Biochemist: A lone tryptophan sits in the binding site of our target, the bacterial transcriptional activator HlyU. The design is a 94-residue minibinder.

The target sequence is MNIELMQERADHAVVLLKALANERRLFILCYLLNEGEMCVGEMNKKLGLSQSALSQHLAWLRKDNLVTTRKEAQTVFYSLKSDEVREMIHLLNNIYCH

The starting binder is DNVLSKKARKDFKRKLRKQVNKLNKFPTEETVIEIFLVEALPIFMELRKELGEDEFYSEESTEILKKVFLELVEVLKEVAEEVEKENAERRKAQ

The predicted pose of the binder on its target:
């Protein structure tokens, strides 16, 4: 990654920063980094959000390609989308998510 | 012509320099960029609070937020150039 590439991909960077400009979404991403993957029930217990609020955050994160899902029977598991996302969340975790 | 005030850009540069200076080694461009991204996020969080949820996440705001991001990248360029010169001077002092 270099500065010239960041300027060329400013649209992508803005989408990412808009998605991350929410403390609850940052905490979701930090939990996914530390646990590898989580189902909605586990996240709900950790975060204390309403079911609807958590669903909205997860839908947002999925739309912006920050998280991905897999299904196992009736359960949906969320995880971070890529190694690039993991590396970025790792930096933020050291500052915002202790 | 800038969206961010001169004060806001100076404040961002000061915070970015402070974090880069904590490394105490020869910082690379990649490391400065990583710190830049971390320091840019609070700016966007502040903008979300100032504009409100509806405006901040609207399609109309995307062009303004892009201008903000690019103005912050100009500060990043300044810091990256300063760090490169500082690294070169430190090598000569050896």
């Amino acid at each position: 990654m270099n500065i010239e590439l960041m300027q060329e991909r400013a649209d992508h960077a803005v989408v990412l920063l808009k998605a991350l400009a929410n403390e609850r979404r940052l905490f979701i991403l930090c939990y996914l980094l530390n646990e590898g993957e989580m189902c909605v029930g586990e996240m709900n217990k950790k975060l204390g959000l309403s079911q609807s609020a958590l669903s909205q955050h997860l839908a947002w994160l999925r739309k912006d390609n920050l998280v991905t899902t897999r299904k196992e029977a009736q359960t949906v598991f969320y995880s971070l989308k890529s190694d690039e996302v993991r590396e970025m969340i790792h930096l933020l975790n050291n500052i915002y998510c202790h | 012509d800038n969206v961010l005030s001169k004060k806001a850009r100076k404040d961002f540069k000061r915070k970015l320099r402070k974090q880069v200076n904590k490394l105490n080694k020869f910082p690379t461009e990649e490391t400065v960029i990583e710190i830049f991204l971390v320091e840019a996020l609070p700016i966007f969080m502040e903008l979300r609070k100032e504009l409100g949820e509806d405006e901040f996440y609207s399609e109309e705001s995307t062009e303004i937020l892009k201008k903000v991001f690019l103005e912050l990248v100009e500060v990043l360029k300044e810091v990256a150039e300063e760090v490169e010169k500082e690294n070169a001077e430190r090598r000569k002092a050896q």

What kind of evidence do we have?

Structural biologist: The structures are computer models, and the effects on binding are predicted from them rather than measured. Each step makes a swap in the binder and compares it with the baseline, the best design so far.

Biochemist: What does Leu65→Val do?

Structural biologist: Leu65, in the binder's fourth helix, rests against the target's Lys18. Predicted binding is reduced, so the starting design remains the baseline. Valine touches the target's Val14 as well as Lys18, but the binder's Leu41 loses contact with target Leu17. The shorter, beta-branched side chain may fit this helical position less well.

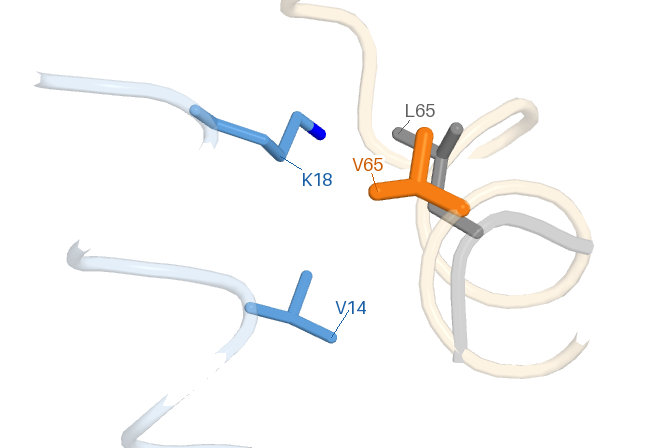
Leu65→Val beside target Val14 and Lys18, with the old side chain in gray, the new one in orange and target residues in blue. Here and below, any dashes link polar atoms that lie close in one sampled model; some don't hold up in repeat predictions, and the text doesn't count them.

Biochemist: How about Tyr57→Asp?

Structural biologist: Tyr57, in the third helix, lies against the target's Lys18 and that tryptophan, Trp60, and hydrogen bonds to Arg25 and the Lys18 backbone. The modelled interface improves greatly, and Asp57 enters the baseline. Aspartate forms a salt bridge with Arg25 and stays against Trp60, adding a backbone hydrogen bond there. The binder's Arg48 and Glu53 also pick up target Asn22. Pairing a negative charge with the arginine is the likeliest source of the gain.

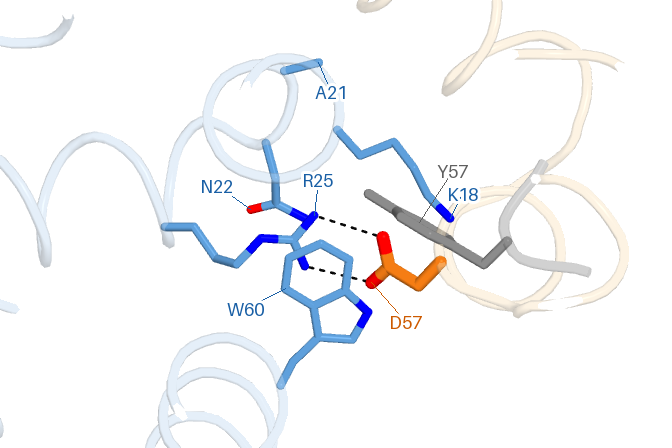
Tyr57→Asp with target Lys18, Ala21, Asn22, Arg25 and Trp60.

Biochemist: And Glu53→Asp, in the same helix?

Structural biologist: Glu53 hydrogen bonds to the target's Asn22. Predicted binding is essentially unchanged, and the baseline keeps glutamate. Aspartate, a methylene shorter, only grazes Asn22, which suggests that this hydrogen bond contributes little.

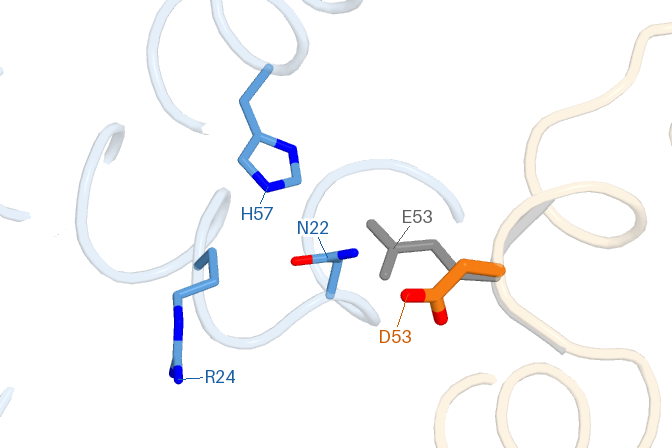
Glu53→Asp near target Asn22, Arg24 and His57.

Biochemist: What happens with Asp57→Asn?

Structural biologist: Asp57 pairs with the target's Arg25 and contacts Trp60. The swap is predicted to be very damaging, so aspartate stays. Asparagine still leans on Trp60, but the salt bridge and the backbone hydrogen bond disappear, along with contacts elsewhere, including binder Glu53 with target Asn22. Since the two side chains are nearly the same size, the comparison points to charge as the important feature.

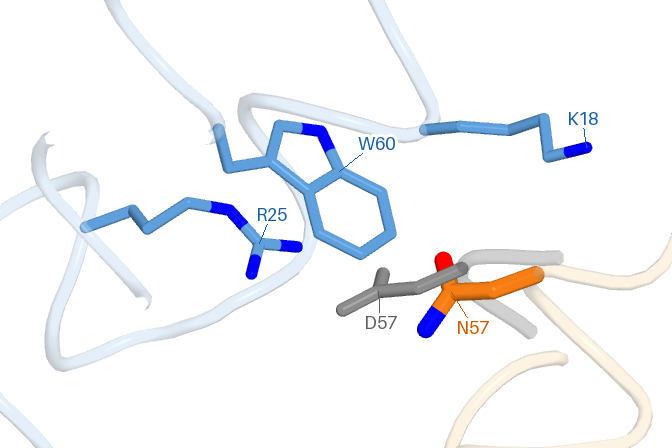
Asp57→Asn with target Lys18, Arg25 and Trp60.

Biochemist: How does Leu65→Trp fare?

Structural biologist: Leu65 sits against the target's Lys18. With tryptophan the modelled interface deteriorates sharply, and leucine is retained. The indole touches target Val14 and Lys18, just as valine does, so the contacts alone don't explain the loss. With both a smaller and a larger residue disfavored, this spot may need something close to leucine's size and shape.

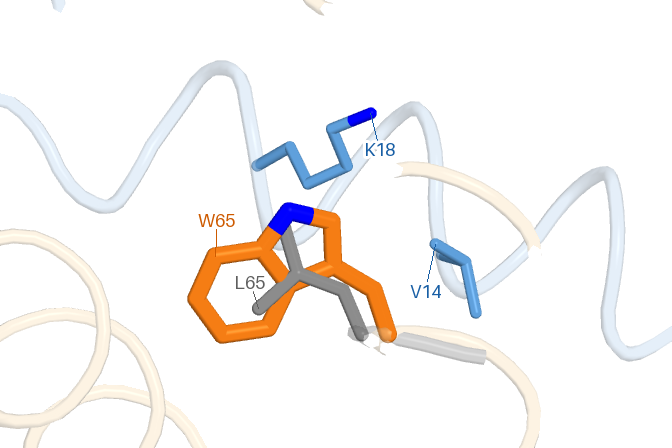
Leu65→Trp beside target Val14 and Lys18.

Biochemist: Arg48→Glu reverses a charge. What follows?

Structural biologist: Arg48, in the second helix, hydrogen bonds to the backbone of the target's Ala21, touches Asn22 and forms a salt bridge with Glu23. The swap is expected to help, and Glu48 joins Asp57 in the baseline. Yet glutamate gives up both polar interactions and merely brushes Asn22. The contacts offer no explanation for this gain.

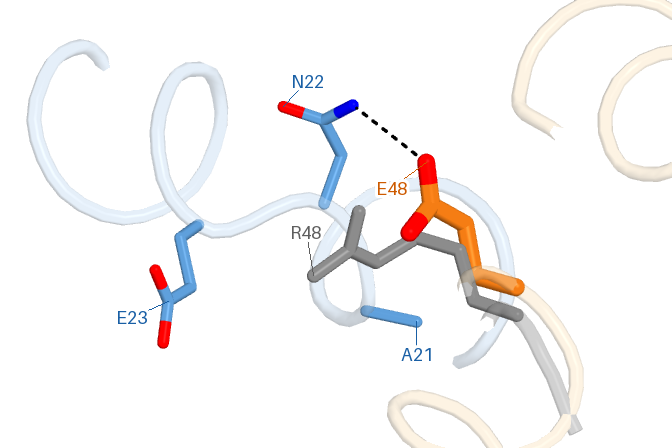
Arg48→Glu with target Ala21, Asn22 and Glu23.

Biochemist: What about Ala80→Met?

Structural biologist: Ala80, in the fourth helix, scarcely reaches the target's Ile3. Methionine is predicted to be tolerated, without clear benefit, so the baseline stands. It makes fuller contact with Ile3, but extra packing at this edge of the interface may be worth little.

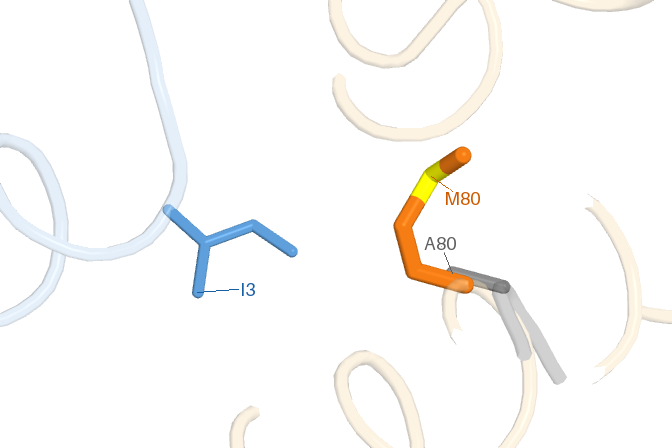
Ala80→Met next to target Ile3.

Biochemist: Where does Phe44→Trp lead?

Structural biologist: Phe44, in the second helix, nestles against the target's Leu17. Predicted binding is greatly reduced, and phenylalanine stays. Tryptophan keeps Leu17 and also reaches target Val14 and Lys18, so touching more residues is no guarantee of a better fit. The larger ring may be hard to accommodate, though the contacts don't establish that.

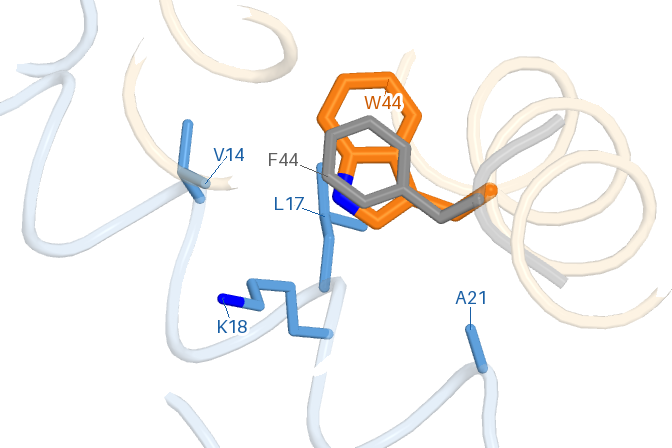
Phe44→Trp among target Val14, Leu17, Lys18 and Ala21.

Biochemist: And Ser58→Gln?

Structural biologist: Ser58 lies in the loop between the third and fourth helices, where its backbone hydrogen bonds to the target's Lys18. This swap is expected to hurt badly and is left behind. Glutamine bonds to Lys18 through its side chain instead, while the binder's Phe56 loses its backbone hydrogen bond to Lys18 and its packing against both Lys18 and Ala21. Serine probably supports a local shape that cradles the lysine, and new contacts elsewhere don't appear to compensate.

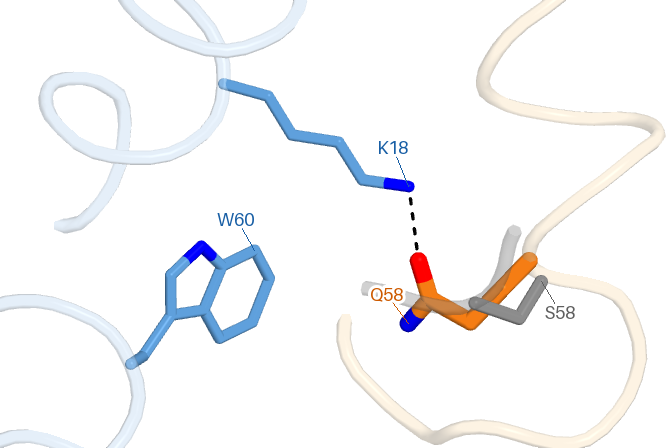
Ser58→Gln with target Lys18 and Trp60.

Biochemist: What comes of Pro42→Leu?

Structural biologist: Pro42, within the second helix, makes only glancing contact with the target's Tyr96. Predicted binding is improved, so the baseline now carries Leu42 with Glu48 and Asp57. Leucine settles against Tyr96, and its helix neighbors gain contacts too: Leu41 with target Met88, Phe44 with target Lys18, and Glu48 with target Asn22. Hydrophobic packing on the tyrosine may be responsible, as may removing a proline, which interrupts a helix's backbone hydrogen bonding.

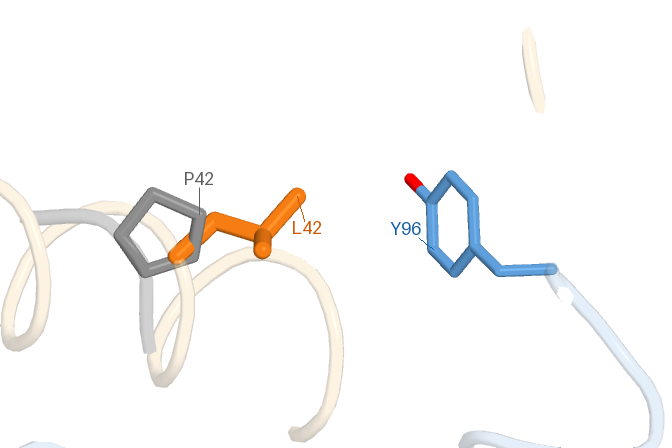
Pro42→Leu beside target Tyr96.

Biochemist: How does Phe69→Arg turn out?

Structural biologist: Phe69 extends from the fourth helix into a nonpolar patch formed by the target's Met6, Ala10, Ala13, Val14 and Leu17. Arginine is predicted to be severely damaging, and the baseline keeps phenylalanine. The new side chain hydrogen bonds to the Met6 backbone and still touches Ala10, Ala13 and Val14, but no longer Leu17. Burying a charge there probably costs much more than the hydrogen bond returns.

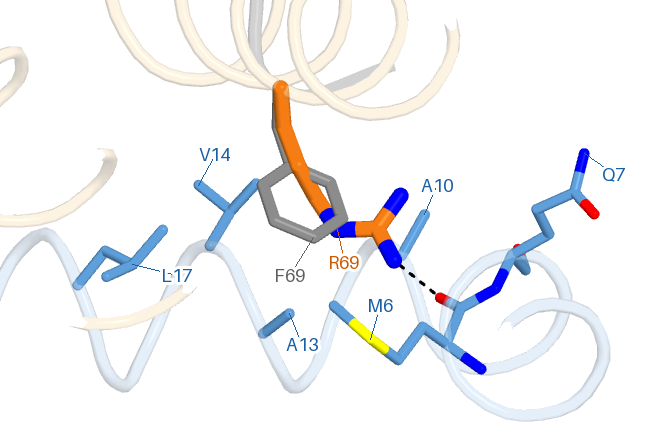
Phe69→Arg among target Met6, Gln7, Ala10, Ala13, Val14 and Leu17.

Biochemist: What is the effect of Glu34→Lys?

Structural biologist: Glu34, in the second helix, lies along the target's Leu91. Predicted binding stays about level, so the swap isn't adopted. Lysine preserves that contact and adds a salt bridge with target Glu87. If this pair is exposed to water, that could explain why it brings so little.

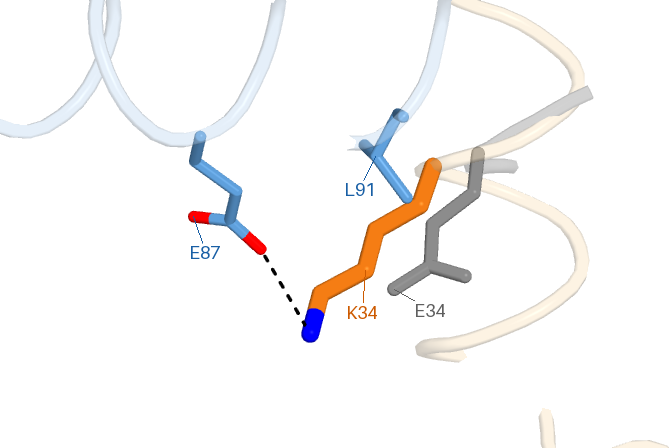
Glu34→Lys with target Glu87 and Leu91.

Biochemist: And Lys66→Val?

Structural biologist: Lys66, in the fourth helix, touches the target's Ala10 and Asp11 and forms a salt bridge with the latter. The modelled interface is about as good either way, and lysine remains. Valine contacts target Val14 instead, as does the binder's Phe44. New nonpolar packing may offset the lost charge pair, or that pair may matter little to begin with.

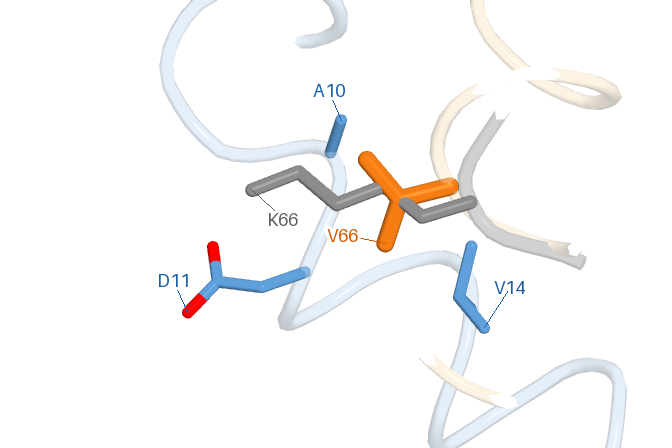
Lys66→Val near target Ala10, Asp11 and Val14.

Biochemist: What does Leu41→Arg do?

Structural biologist: Leu41, in the second helix, is tucked among the target's Leu17, Leu20, Ala21 and Met88. The modelled interface deteriorates, so leucine keeps its place. Arginine hydrogen bonds to target Tyr96 and the Leu20 backbone, and lies against Leu20, Leu92 and Tyr96. Meanwhile the binder's Glu39 and Leu42 both lose hold of Tyr96. The charged group seems a poor match for this hydrophobic spot and may displace its neighbors.

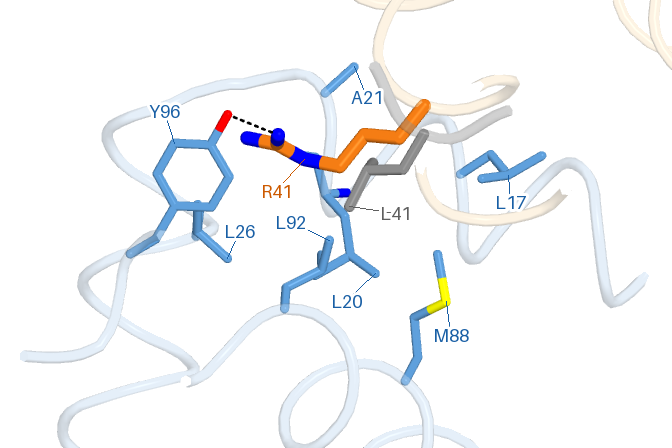
Leu41→Arg among target Leu17, Leu20, Ala21, Met88, Leu92 and Tyr96.

Biochemist: How about Asp57→Trp?

Structural biologist: In this baseline, Asp57 bridges to the target's Arg25 and rests on Trp60. The swap is expected to hurt, and aspartate is kept. Tryptophan spreads over target Lys18, Ala19, Arg25 and Trp60, while the binder's Glu53 takes up a salt bridge with Arg25 and lets go of target His57. Binder Leu42 also loses target Tyr96. Taken with tyrosine and asparagine, this suggests that neither bulk nor a neutral polar group replaces the charge at position 57.

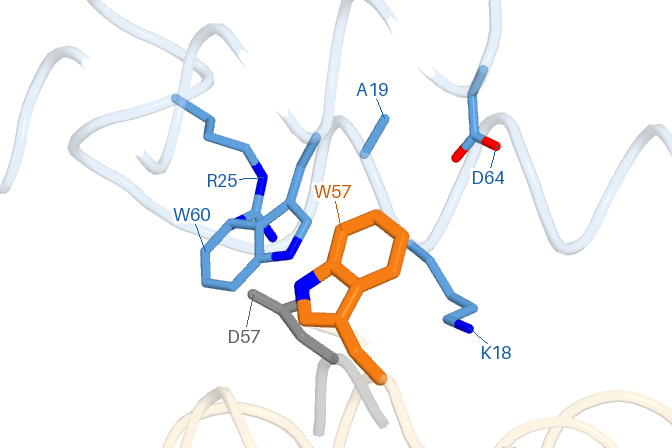
Asp57→Trp with target Lys18, Ala19, Arg25, Trp60 and Asp64.

Biochemist: What happens with Ala80→Ile?

Structural biologist: Ala80 is just within reach of the target's Ile3. Predicted binding is effectively unchanged, and alanine stays. Isoleucine meets Ile3 more fully, but the binder's Ile33 and Leu76 lose contact with it, and binder Leu37 loses target Met6. As with methionine, a larger hydrophobic residue here seems to offer no net gain.

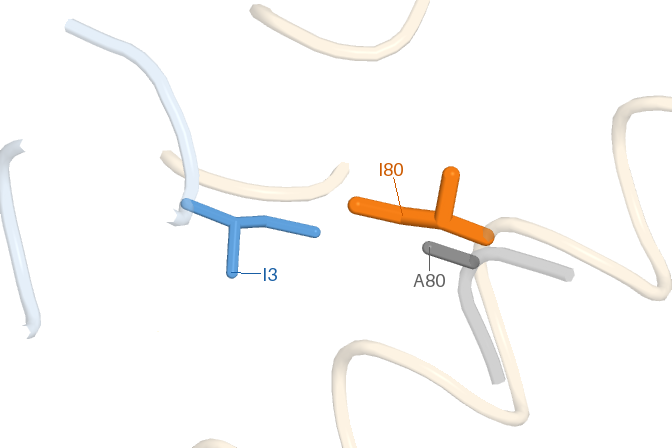
Ala80→Ile next to target Ile3.

Biochemist: Which design comes out best overall?

Structural biologist: The one carrying Pro42→Leu + Arg48→Glu + Tyr57→Asp. Its predicted binding is greatly improved over the start, and its interface is modelled with confidence.

Its sequence is DNVLSKKARKDFKRKLRKQVNKLNKFPTEETVIEIFLVEALLIFMELEKELGEDEFDSEESTEILKKVFLELVEVLKEVAEEVEKENAERRKAQ

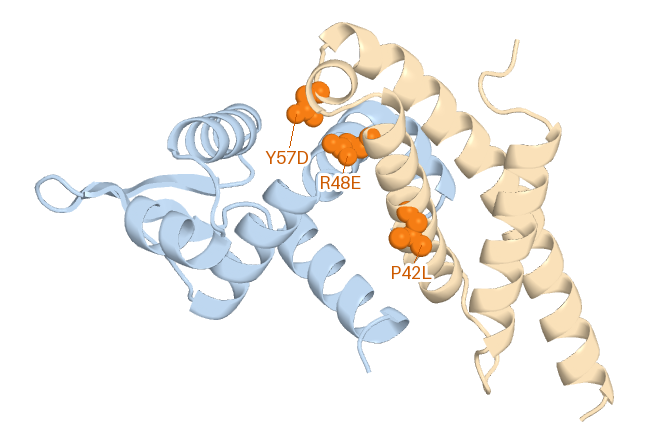
The whole final complex, with the target in pale blue, the binder in pale orange and the changed side chains Leu42, Glu48 and Asp57 as orange spheres.

Biochemist: So what does this target want from a binder?

Structural biologist: The predictions favor a hydrophobic core flanked by well-placed polar groups. In the core, the binder's Phe69 covers the nonpolar patch from target Met6 to Leu17, Leu41 sits by target Leu17, Leu20, Ala21 and Met88, and Leu42 meets target Tyr96. The binder's Ile33, Leu37 and Val38 extend that surface, though no swap tests them.

On the polar side, the models prefer aspartate at binder position 57, facing the target's Arg25 beside Trp60, and serine over glutamine at 58, by target Lys18. They also prefer glutamate to arginine at 48, for unclear reasons. Binder positions 34, 53, 66 and 80 tolerate the swaps tried, with no clear gain.

The predictions argue against arginine at binder positions 41 and 69, tryptophan in place of Phe44, either valine or tryptophan in place of Leu65, and giving up the negative charge at 57.